Substitutions in a minibinder against a Paracoccus MarR regulator

The target was a MarR family transcriptional regulator from Paracoccus.

Target sequence: MPTHSQSLFEVFLTLSRIMRGLFDNRAQDMGLTYARARLLVTIARQEGATQTELANLLQIETPTLKRQLDALEEMQLAERRPSPGDARKYTIYLTGKARLARLVRFREEIEASVFEGISAEDIETTREVLARMSANAERLGAK

Starting binder sequence: MLPPLTEEEAKALGEQGAEEAKELKEKADSGEDSSDEAHDAWYDAQDRQAEGFLFLAAHIMRRNR

Folding the sequences together gives this model.
């Protein structure tokens, strides 16, 4: 039992380090800092979010988010549009240039390459186990 | 596959990561240092904290059997 647990966490952390390296490599190709790359990918997942919503997702203050977003706009990777429900607020979208970037398709690249040679059954079992582990961890943190 | 941390390495990494993350967050929130470099360092410190604590927890569970 304890040996099992230790081995799983070590494998998880090793995978996480490797994945971070892949992410960093793609961000570097675009001339992005890690923080700016994180913002870009977050926008890609949540197009139409407000600046405040993105800041909350990234757990940073709104002024920090604004500076990062200004940088992405200057690079023509993101754009602000007036919010449909409140013209004083902006909603955030990728540009066409950003959609062509390898970093924006990072999740798809991982699914195509990292899952290669792994059966659909094993992937589904892994997904289910990780979801259960996440639920258990959330209950532990709520105490 | 990357080598696992020893218990001593895990404890040091977790504690150092936590301290660095706290300091970087405080400087960013006050406006003292909100640079891109500091922001990236904050993410890196959080990663080190998480790594150290998970390895440390694994060592403690093994020892307490």
């Amino acid at each position: 039992m304890p040996t099992h647990s230790q081995s799983l966490f070590e494998v998880f952390l090793t995978l996480s380090r490797i994945m971070r390296g892949l992410f960093d490599n793609r961000a570097q190709d675009m001339g992005l800092t890690y923080a700016r790359a994180r913002l870009l990918v977050t926008i890609a997942r949540q197009e139409g979010a407000t600046q405040t919503e993105l800041a909350n997702l990234l757990q940073i203050e709104t002024p920090t988010l604004k500076r990062q977003l200004d940088a992405l706009e200057e690079m023509q990777l993101a754009e602000r549009r007036p919010s449909p429900g409140d013209a004083r607020k902006y909603t955030i979208y990728l540009t066409g240039k950003a959609r062509l970037a390898r970093l924006v398709r990072f999740r798809e690249e991982i699914e195509a390459s990292v899952f290669e040679g792994i059966s659909a059954e094993d992937i589904e079992t892994t997904r289910e186990v990780l979801a259960r582990m996440s639920a258990n961890a959330e209950r532990l943190g709520a105490k | 596959m990357l080598p696992p941390l020893t218990e001593e390495e895990a404890k040091a990494l977790g504690e150092q990561g936590a301290e660095e993350a706290k300091e970087l967050k405080e400087k960013a929130d006050s406006g003292e240092d909100s640079s891109d470099e500091a922001h990236d360092a904050w993410y890196d410190a959080q990663d080190r904290q998480a790594e150290g604590f998970l390895f440390l927890a694994a060592h403690i569970m093994r020892r307490n059997r």

All structures and binding outcomes here were estimated by computation, and none was measured.

Candidate 1. Asp44Trp placed a large aromatic group on the binder's second helix. The starting design had no reliable pose, so the aspartate's partners were unknown. The substitution was predicted to be harmful, and the pose stayed too uncertain to show why.

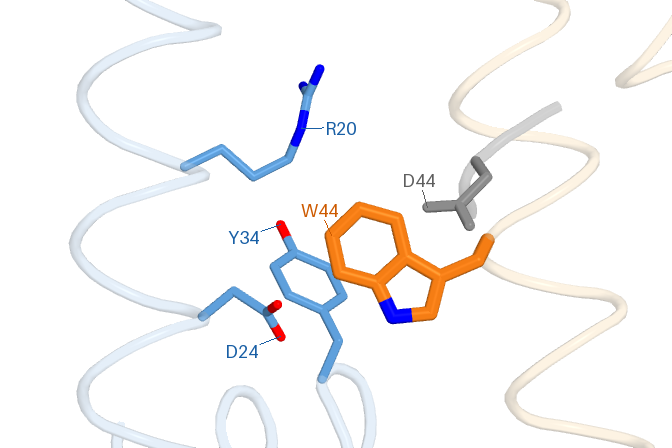
Asp44Trp, with the old side chain gray, the new one orange, and target Arg20, Asp24 and Tyr34 blue. Only one of the repeated predictions is pictured each time, with dashes for its possible hydrogen bonds; the text counts only contacts that most of the models share.

Candidate 2. Asp47Tyr + Glu51Leu + Arg62Gln took three charges off the same helix of the starting design, again with no known partners. This too was predicted to be harmful. No dependable pose emerged, and no single substitution could be blamed.

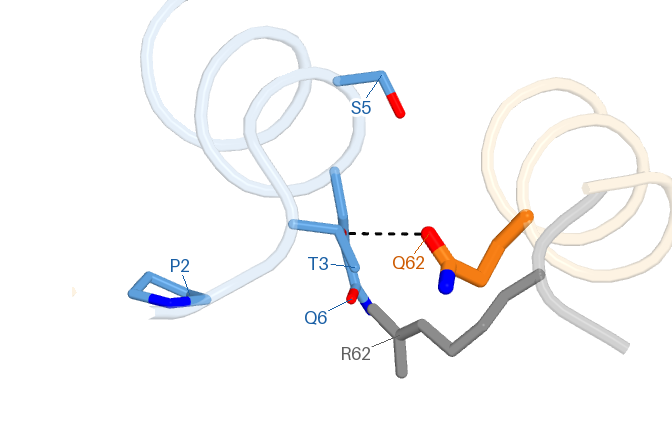
Arg62Gln, with target Pro2, Thr3, Ser5 and Gln6.

Candidate 3. Pro3Glu + Asp36Tyr added an acid to the binder's N-terminal loop and removed one from the second helix, at sites whose contacts were unknown. Predicted to be harmful, the pair left the starting design as the running best and the pose unresolved.

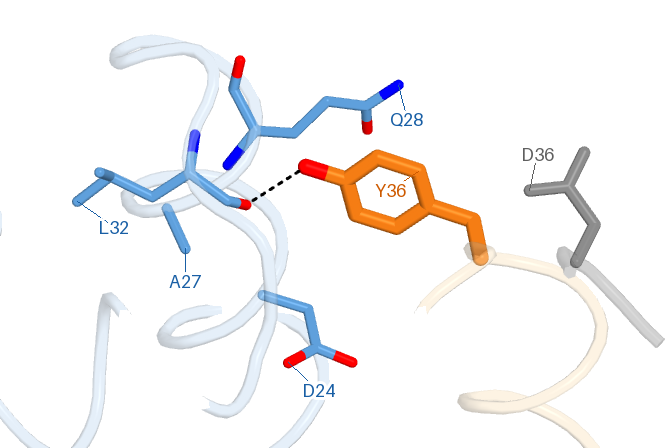
Asp36Tyr, with the old binder laid onto the new pose and target Asp24, Ala27, Gln28 and Leu32.

Candidate 4. Phe55Arg exchanged an aromatic ring on the second helix, its partners undefined, for a flexible cation. It was predicted to be helpful and became the running best. The binder now had a credible pose, though Arg55 lay near target Arg17, a pairing of like charges that did not explain the gain.

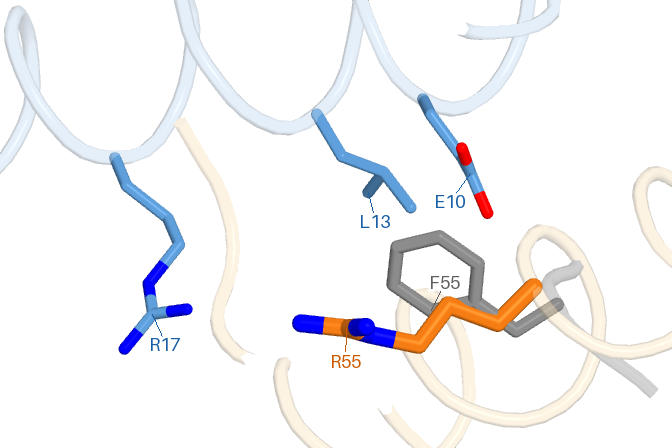
Phe55Arg, with target Glu10, Leu13 and Arg17.

Candidate 5. Leu2Ser + Leu54Tyr altered two binder leucines: Leu2 lay against target Glu10, Leu13 and Arg17, and Leu54 against target Phe9, Phe12 and Leu13. The combination was predicted to be harmful. The pose became uncertain, perhaps because serine was too small, or tyrosine too bulky and polar, for this largely greasy patch.

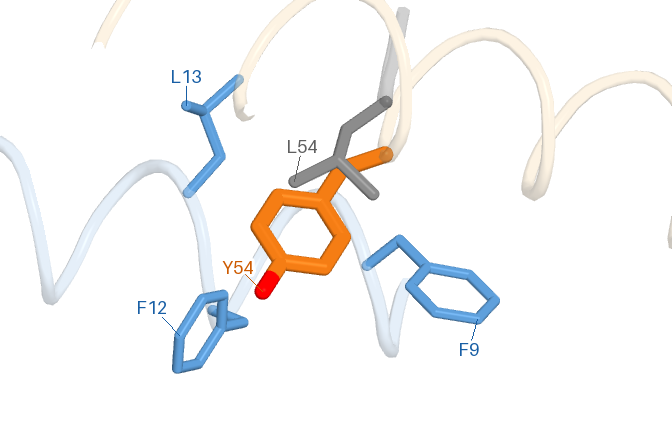
Leu54Tyr, with target Phe9, Phe12 and Leu13.

Candidate 6. Pro4Val + Asp36Ala + Leu54Phe replaced a proline with no steady partner, an aspartate salt-bridged to target Arg36, and the same Leu54. Together they were predicted to be harmful, and the binder could no longer be placed. The missing charge or crowding by the new ring could have been responsible.

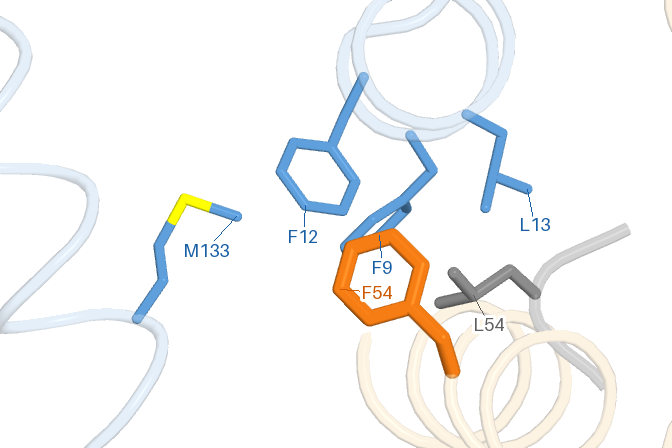
Leu54Phe, with target Phe9, Phe12, Leu13 and Met133.

Candidate 7. Ala18Lys + Arg62Glu changed a first-helix alanine with no lasting target contact and reversed a charge paired with target Glu10. The pair was predicted to be harmless but was not kept. Glu62 only grazed target Gln6, and binder Ala58 lost contact with Glu10, suggesting that the salt bridge was dispensable.

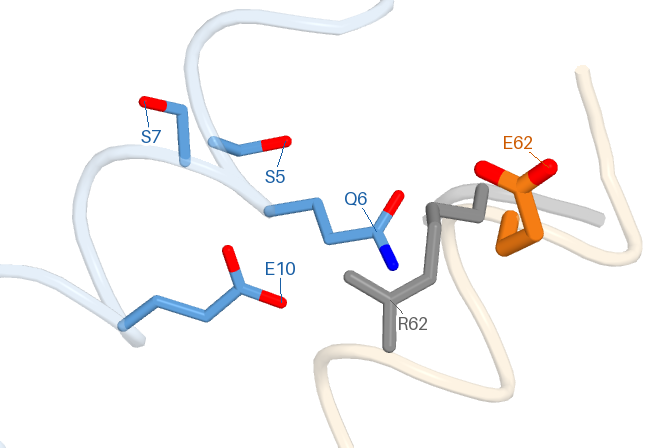
Arg62Glu, with target Ser5, Gln6, Ser7 and Glu10.

Candidate 8. Asp47Lys + Arg62His changed residues bridged to target Arg20 and Glu10, respectively. This was predicted to be severely harmful, and no trustworthy pose remained. Since position 62 had tolerated charge reversal, the likelier cause was repulsion between Lys47 and target Arg20.

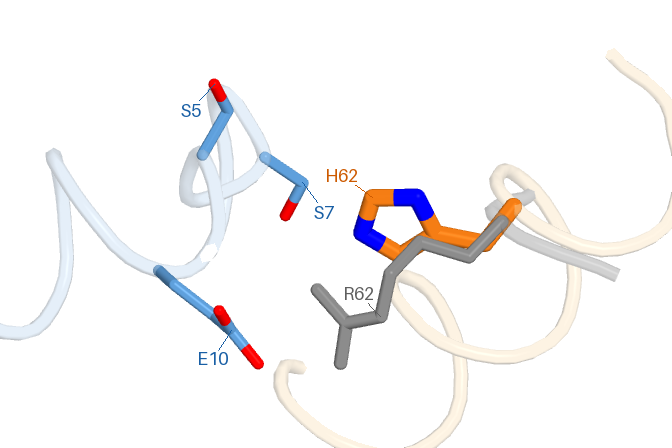
Arg62His, laid onto the earlier design's pose, with target Ser5, Ser7 and Glu10.

Candidate 9. Asp29Asn + His39Leu + Asp40Asn altered the other end of the interface. Asp29 had sat near the like-charged target Glu61. His39 had touched target Ala35 and Ile60 and hydrogen-bonded to Gln68, while Asp40 had bonded to the backbone of target Tyr34 and Ala35. The set was predicted to be very helpful and became the running best. Asn29 rested against Glu61, Leu39 fitted among target Ala35, Ile60, Thr64 and Gln68, and Asn40 kept the backbone bonds while adding one to target Thr33. Nearby, binder Ser34 reached target Thr64, and binder Asp36 also bonded to Thr33. Better packing and added hydrogen bonds were both plausible contributors.

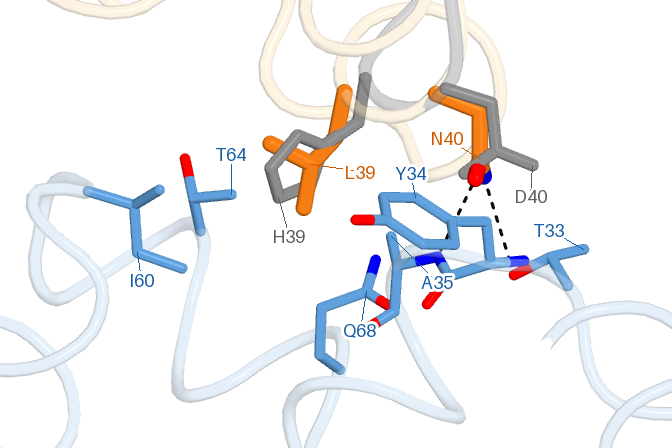
His39Leu + Asp40Asn, with target Thr33, Tyr34, Ala35, Ile60, Thr64 and Gln68.

Candidate 10. Leu39His restored histidine where leucine had met target Ala35, Ile60, Thr64 and Gln68. This reversion alone was predicted to be very harmful. The pose was no longer defined, suggesting that the surface around Ala35 and Ile60 preferred an aliphatic side chain to a polar ring.

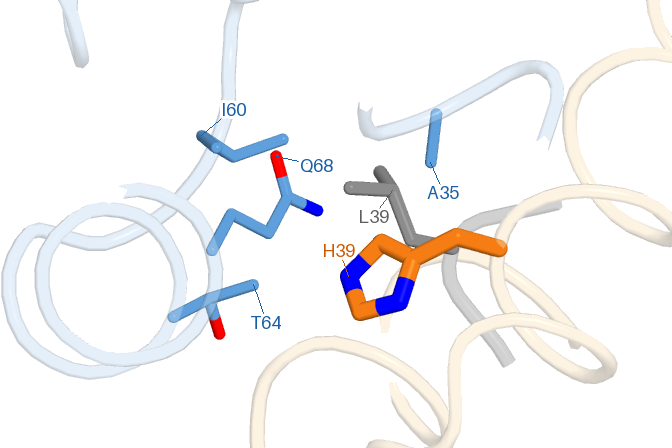
Leu39His, with target Ala35, Ile60, Thr64 and Gln68.

Candidate 11. Arg63Ile replaced a residue near the binder's C-terminus that had no persistent target contact. It was predicted to be strongly harmful. Ile63 found no partner either, but elsewhere binder Leu2 lost target Glu10, and target Thr64 traded its contact with binder Ser34 for a bond to the backbone of binder Ala28. These remote shifts did not readily explain so large an effect.

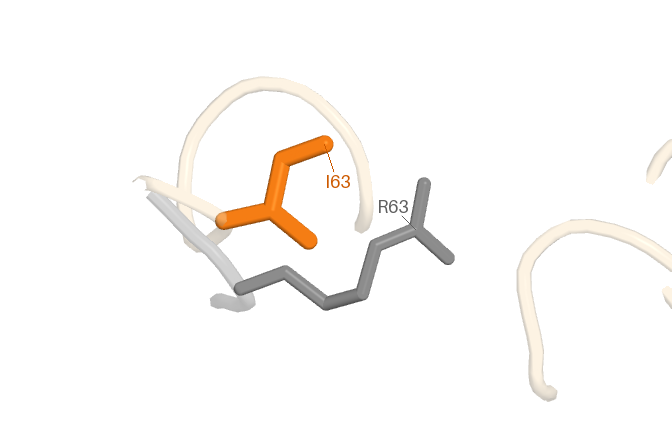
Arg63Ile, with no target residue close enough to be drawn.

Candidate 12. Asn40Asp + Met61Ala changed the asparagine bonded to target Thr33, Tyr34 and Ala35, and shortened a methionine lying on target Phe9. The pair was predicted to be harmful. Of those hydrogen bonds, Asp40 kept only the one to Ala35, and Ala61 fell short of Phe9. Binder Asp36 also lost its bond to Thr33, so a frayed polar network was a reasonable, though unisolated, explanation.

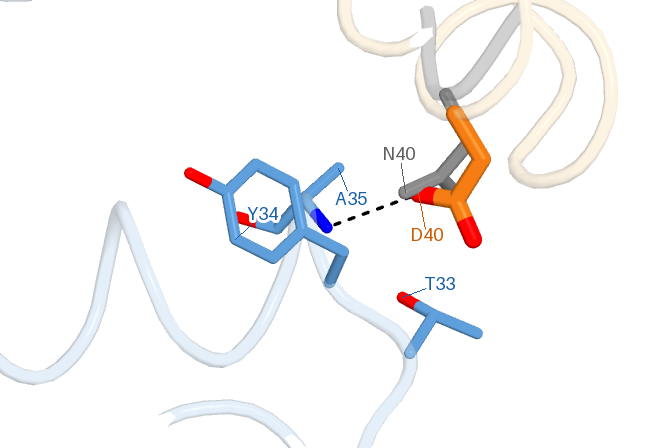
Asn40Asp, with target Thr33, Tyr34 and Ala35.

Candidate 13. Leu2Tyr + Lys25Gln replaced the leucine spanning target Glu10, Leu13 and Arg17 and a lysine bonded to the backbone of target Gln59. They were predicted to be very harmful. Tyr2 touched only Arg17, and Gln25 held no steady contact. The ring may have fitted poorly, or the shorter glutamine may have lacked the reach.

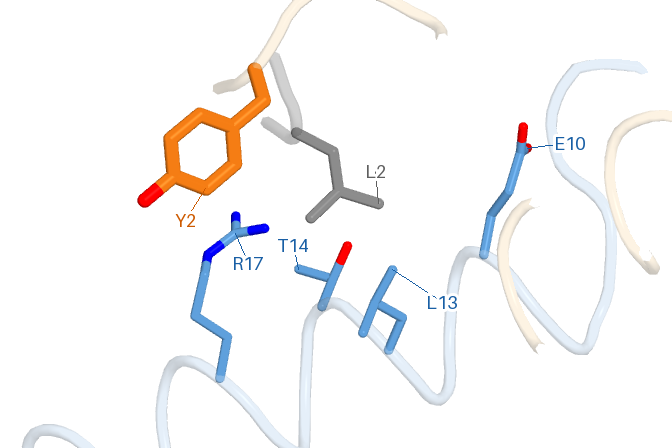
Leu2Tyr, with target Glu10, Leu13, Thr14 and Arg17.

Candidate 14. Asn29Asp returned an acid to the position resting on target Glu61. It was predicted to be harmless, and the running best kept asparagine. Asp29 still touched Glu61 despite their like charges, while binder Ser34 and Leu39 shed some packing. Neutralizing this position had therefore probably contributed little to candidate 9.

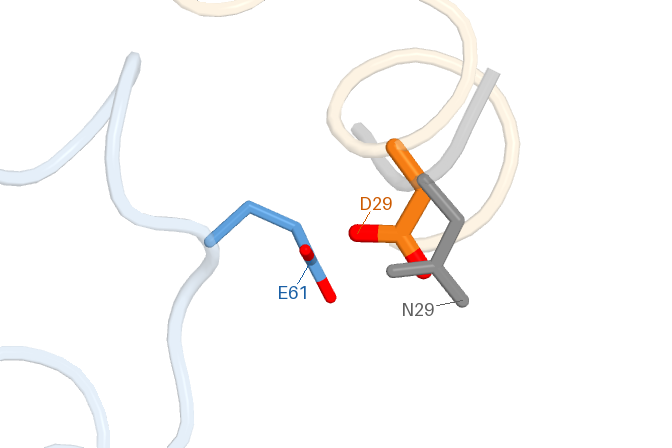
Asn29Asp, with target Glu61.

Candidate 15. Arg62Tyr removed an arginine that touched target Gln6 and paired with target Glu10. Predicted to be harmless, it left the running best unchanged. Tyr62 made no lasting contact, further evidence that this bridge added little.

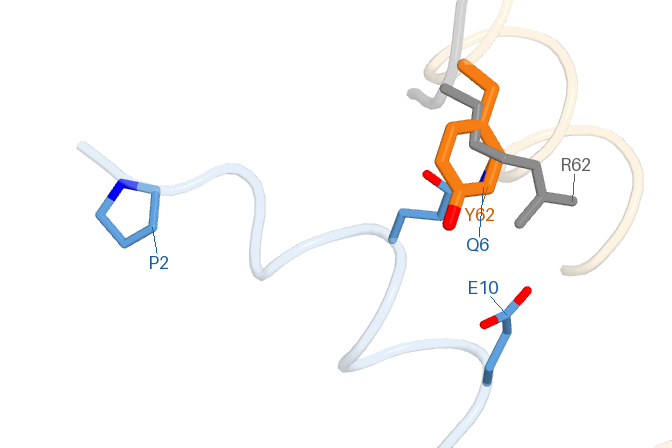
Arg62Tyr, with target Pro2, Gln6 and Glu10.

Candidate 16. Leu2Val + Asn40Leu + Arg55Glu shortened the leucine on target Leu13, removed the amide bonded to target Thr33, and reversed the charge beside target Arg17. The trio was predicted to be severely harmful and gave no reliable pose. Leucine's side chain cannot make asparagine's hydrogen bonds, but any of the three could have contributed.

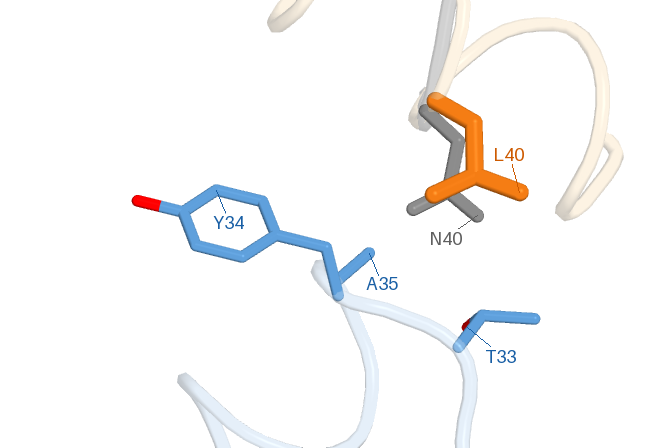
Asn40Leu, laid onto the earlier design's pose, with target Thr33, Tyr34 and Ala35.

Candidate 17. Leu2Glu + Trp42Tyr + Arg62Glu changed that leucine again, along with a tryptophan on target Ile60 and the arginine paired with target Glu10. This was also predicted to be very harmful, and the binder's placement became uncertain. An acid at position 2 near Glu10, or a smaller ring over Ile60, seemed likelier causes than the tolerant position 62.

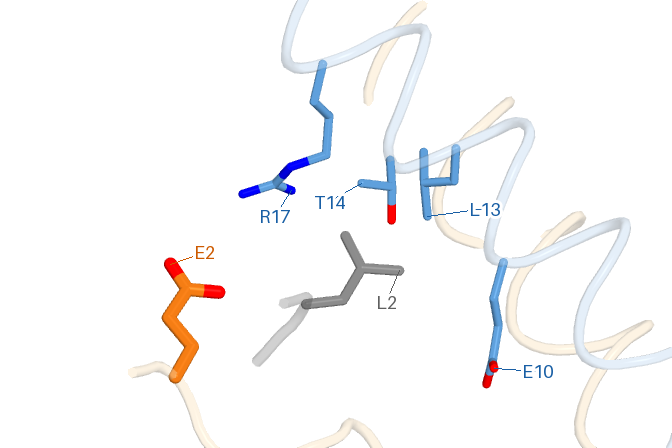
Leu2Glu, laid onto the earlier design's pose, with target Glu10, Leu13, Thr14 and Arg17.

Candidate 18. Ser34Gln + Met61Ser replaced a loop serine, which touched target Thr64 and bonded through its backbone to target Arg67, and the methionine on target Phe9. The pair was predicted to be helpful and became the running best. Gln34 only brushed target Pro63, Thr64 and Arg67, and Ser61 scarcely reached Phe9, so the contacts left the gain unexplained.

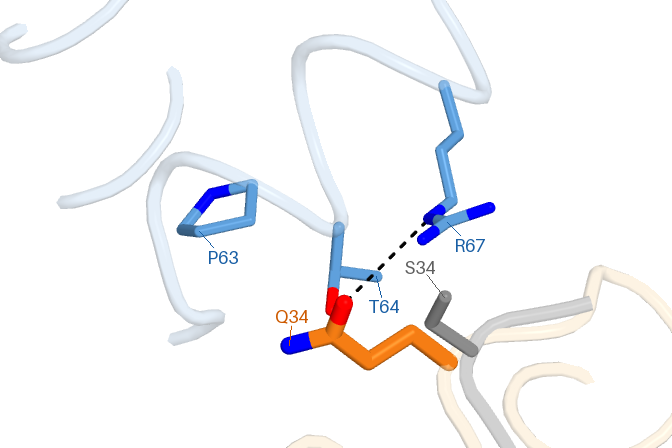
Ser34Gln, with target Pro63, Thr64 and Arg67.

Candidate 18 was the best overall and was predicted to bind far better than the start. It carried Asp29Asn + Ser34Gln + His39Leu + Asp40Asn + Phe55Arg + Met61Ser.

Final binder sequence: MLPPLTEEEAKALGEQGAEEAKELKEKANSGEDQSDEALNAWYDAQDRQAEGFLRLAAHISRRNR

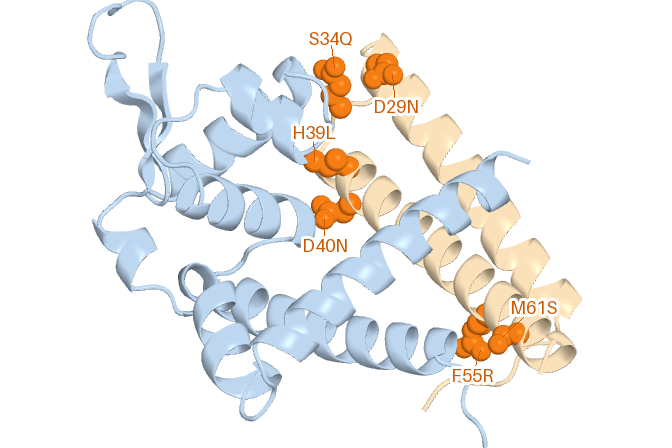
The final complex, with the target pale blue, the binder pale orange, and side chains that differ from the start as orange spheres.

The predictions favored a binder whose second helix joined two hydrophobic patches on the target. At one, binder Leu39, Trp42 and Tyr43 covered the surface around target Ala35 and Ile60, with leucine at 39 directly supported by its reversion. Polar side chains bordered this patch: binder Asn40 bonded to target Thr33 and the adjoining backbone, binder Asp36 paired with target Arg36, and binder Lys25 reached the backbone of target Gln59. At the other patch, binder Leu2, Leu54, Ala57 and Ala58 covered the target helix bearing Phe9, Phe12 and Leu13. Between the patches, acids suited the target's arginines, with binder Asp44 and Asp47 meeting Arg20 and binder Glu51 meeting Arg17.

In the binder, arginine was favored over phenylalanine at 55 and over isoleucine at 63, as was Gln34 together with Ser61, all without a clear structural reason. Positions 29 and 62 tolerated the changes that could be judged there. The predictions argued against histidine at 39 and, on evidence from combined substitutions only, against replacing Leu2, Leu54, Asn40 or the acids facing the target's arginines.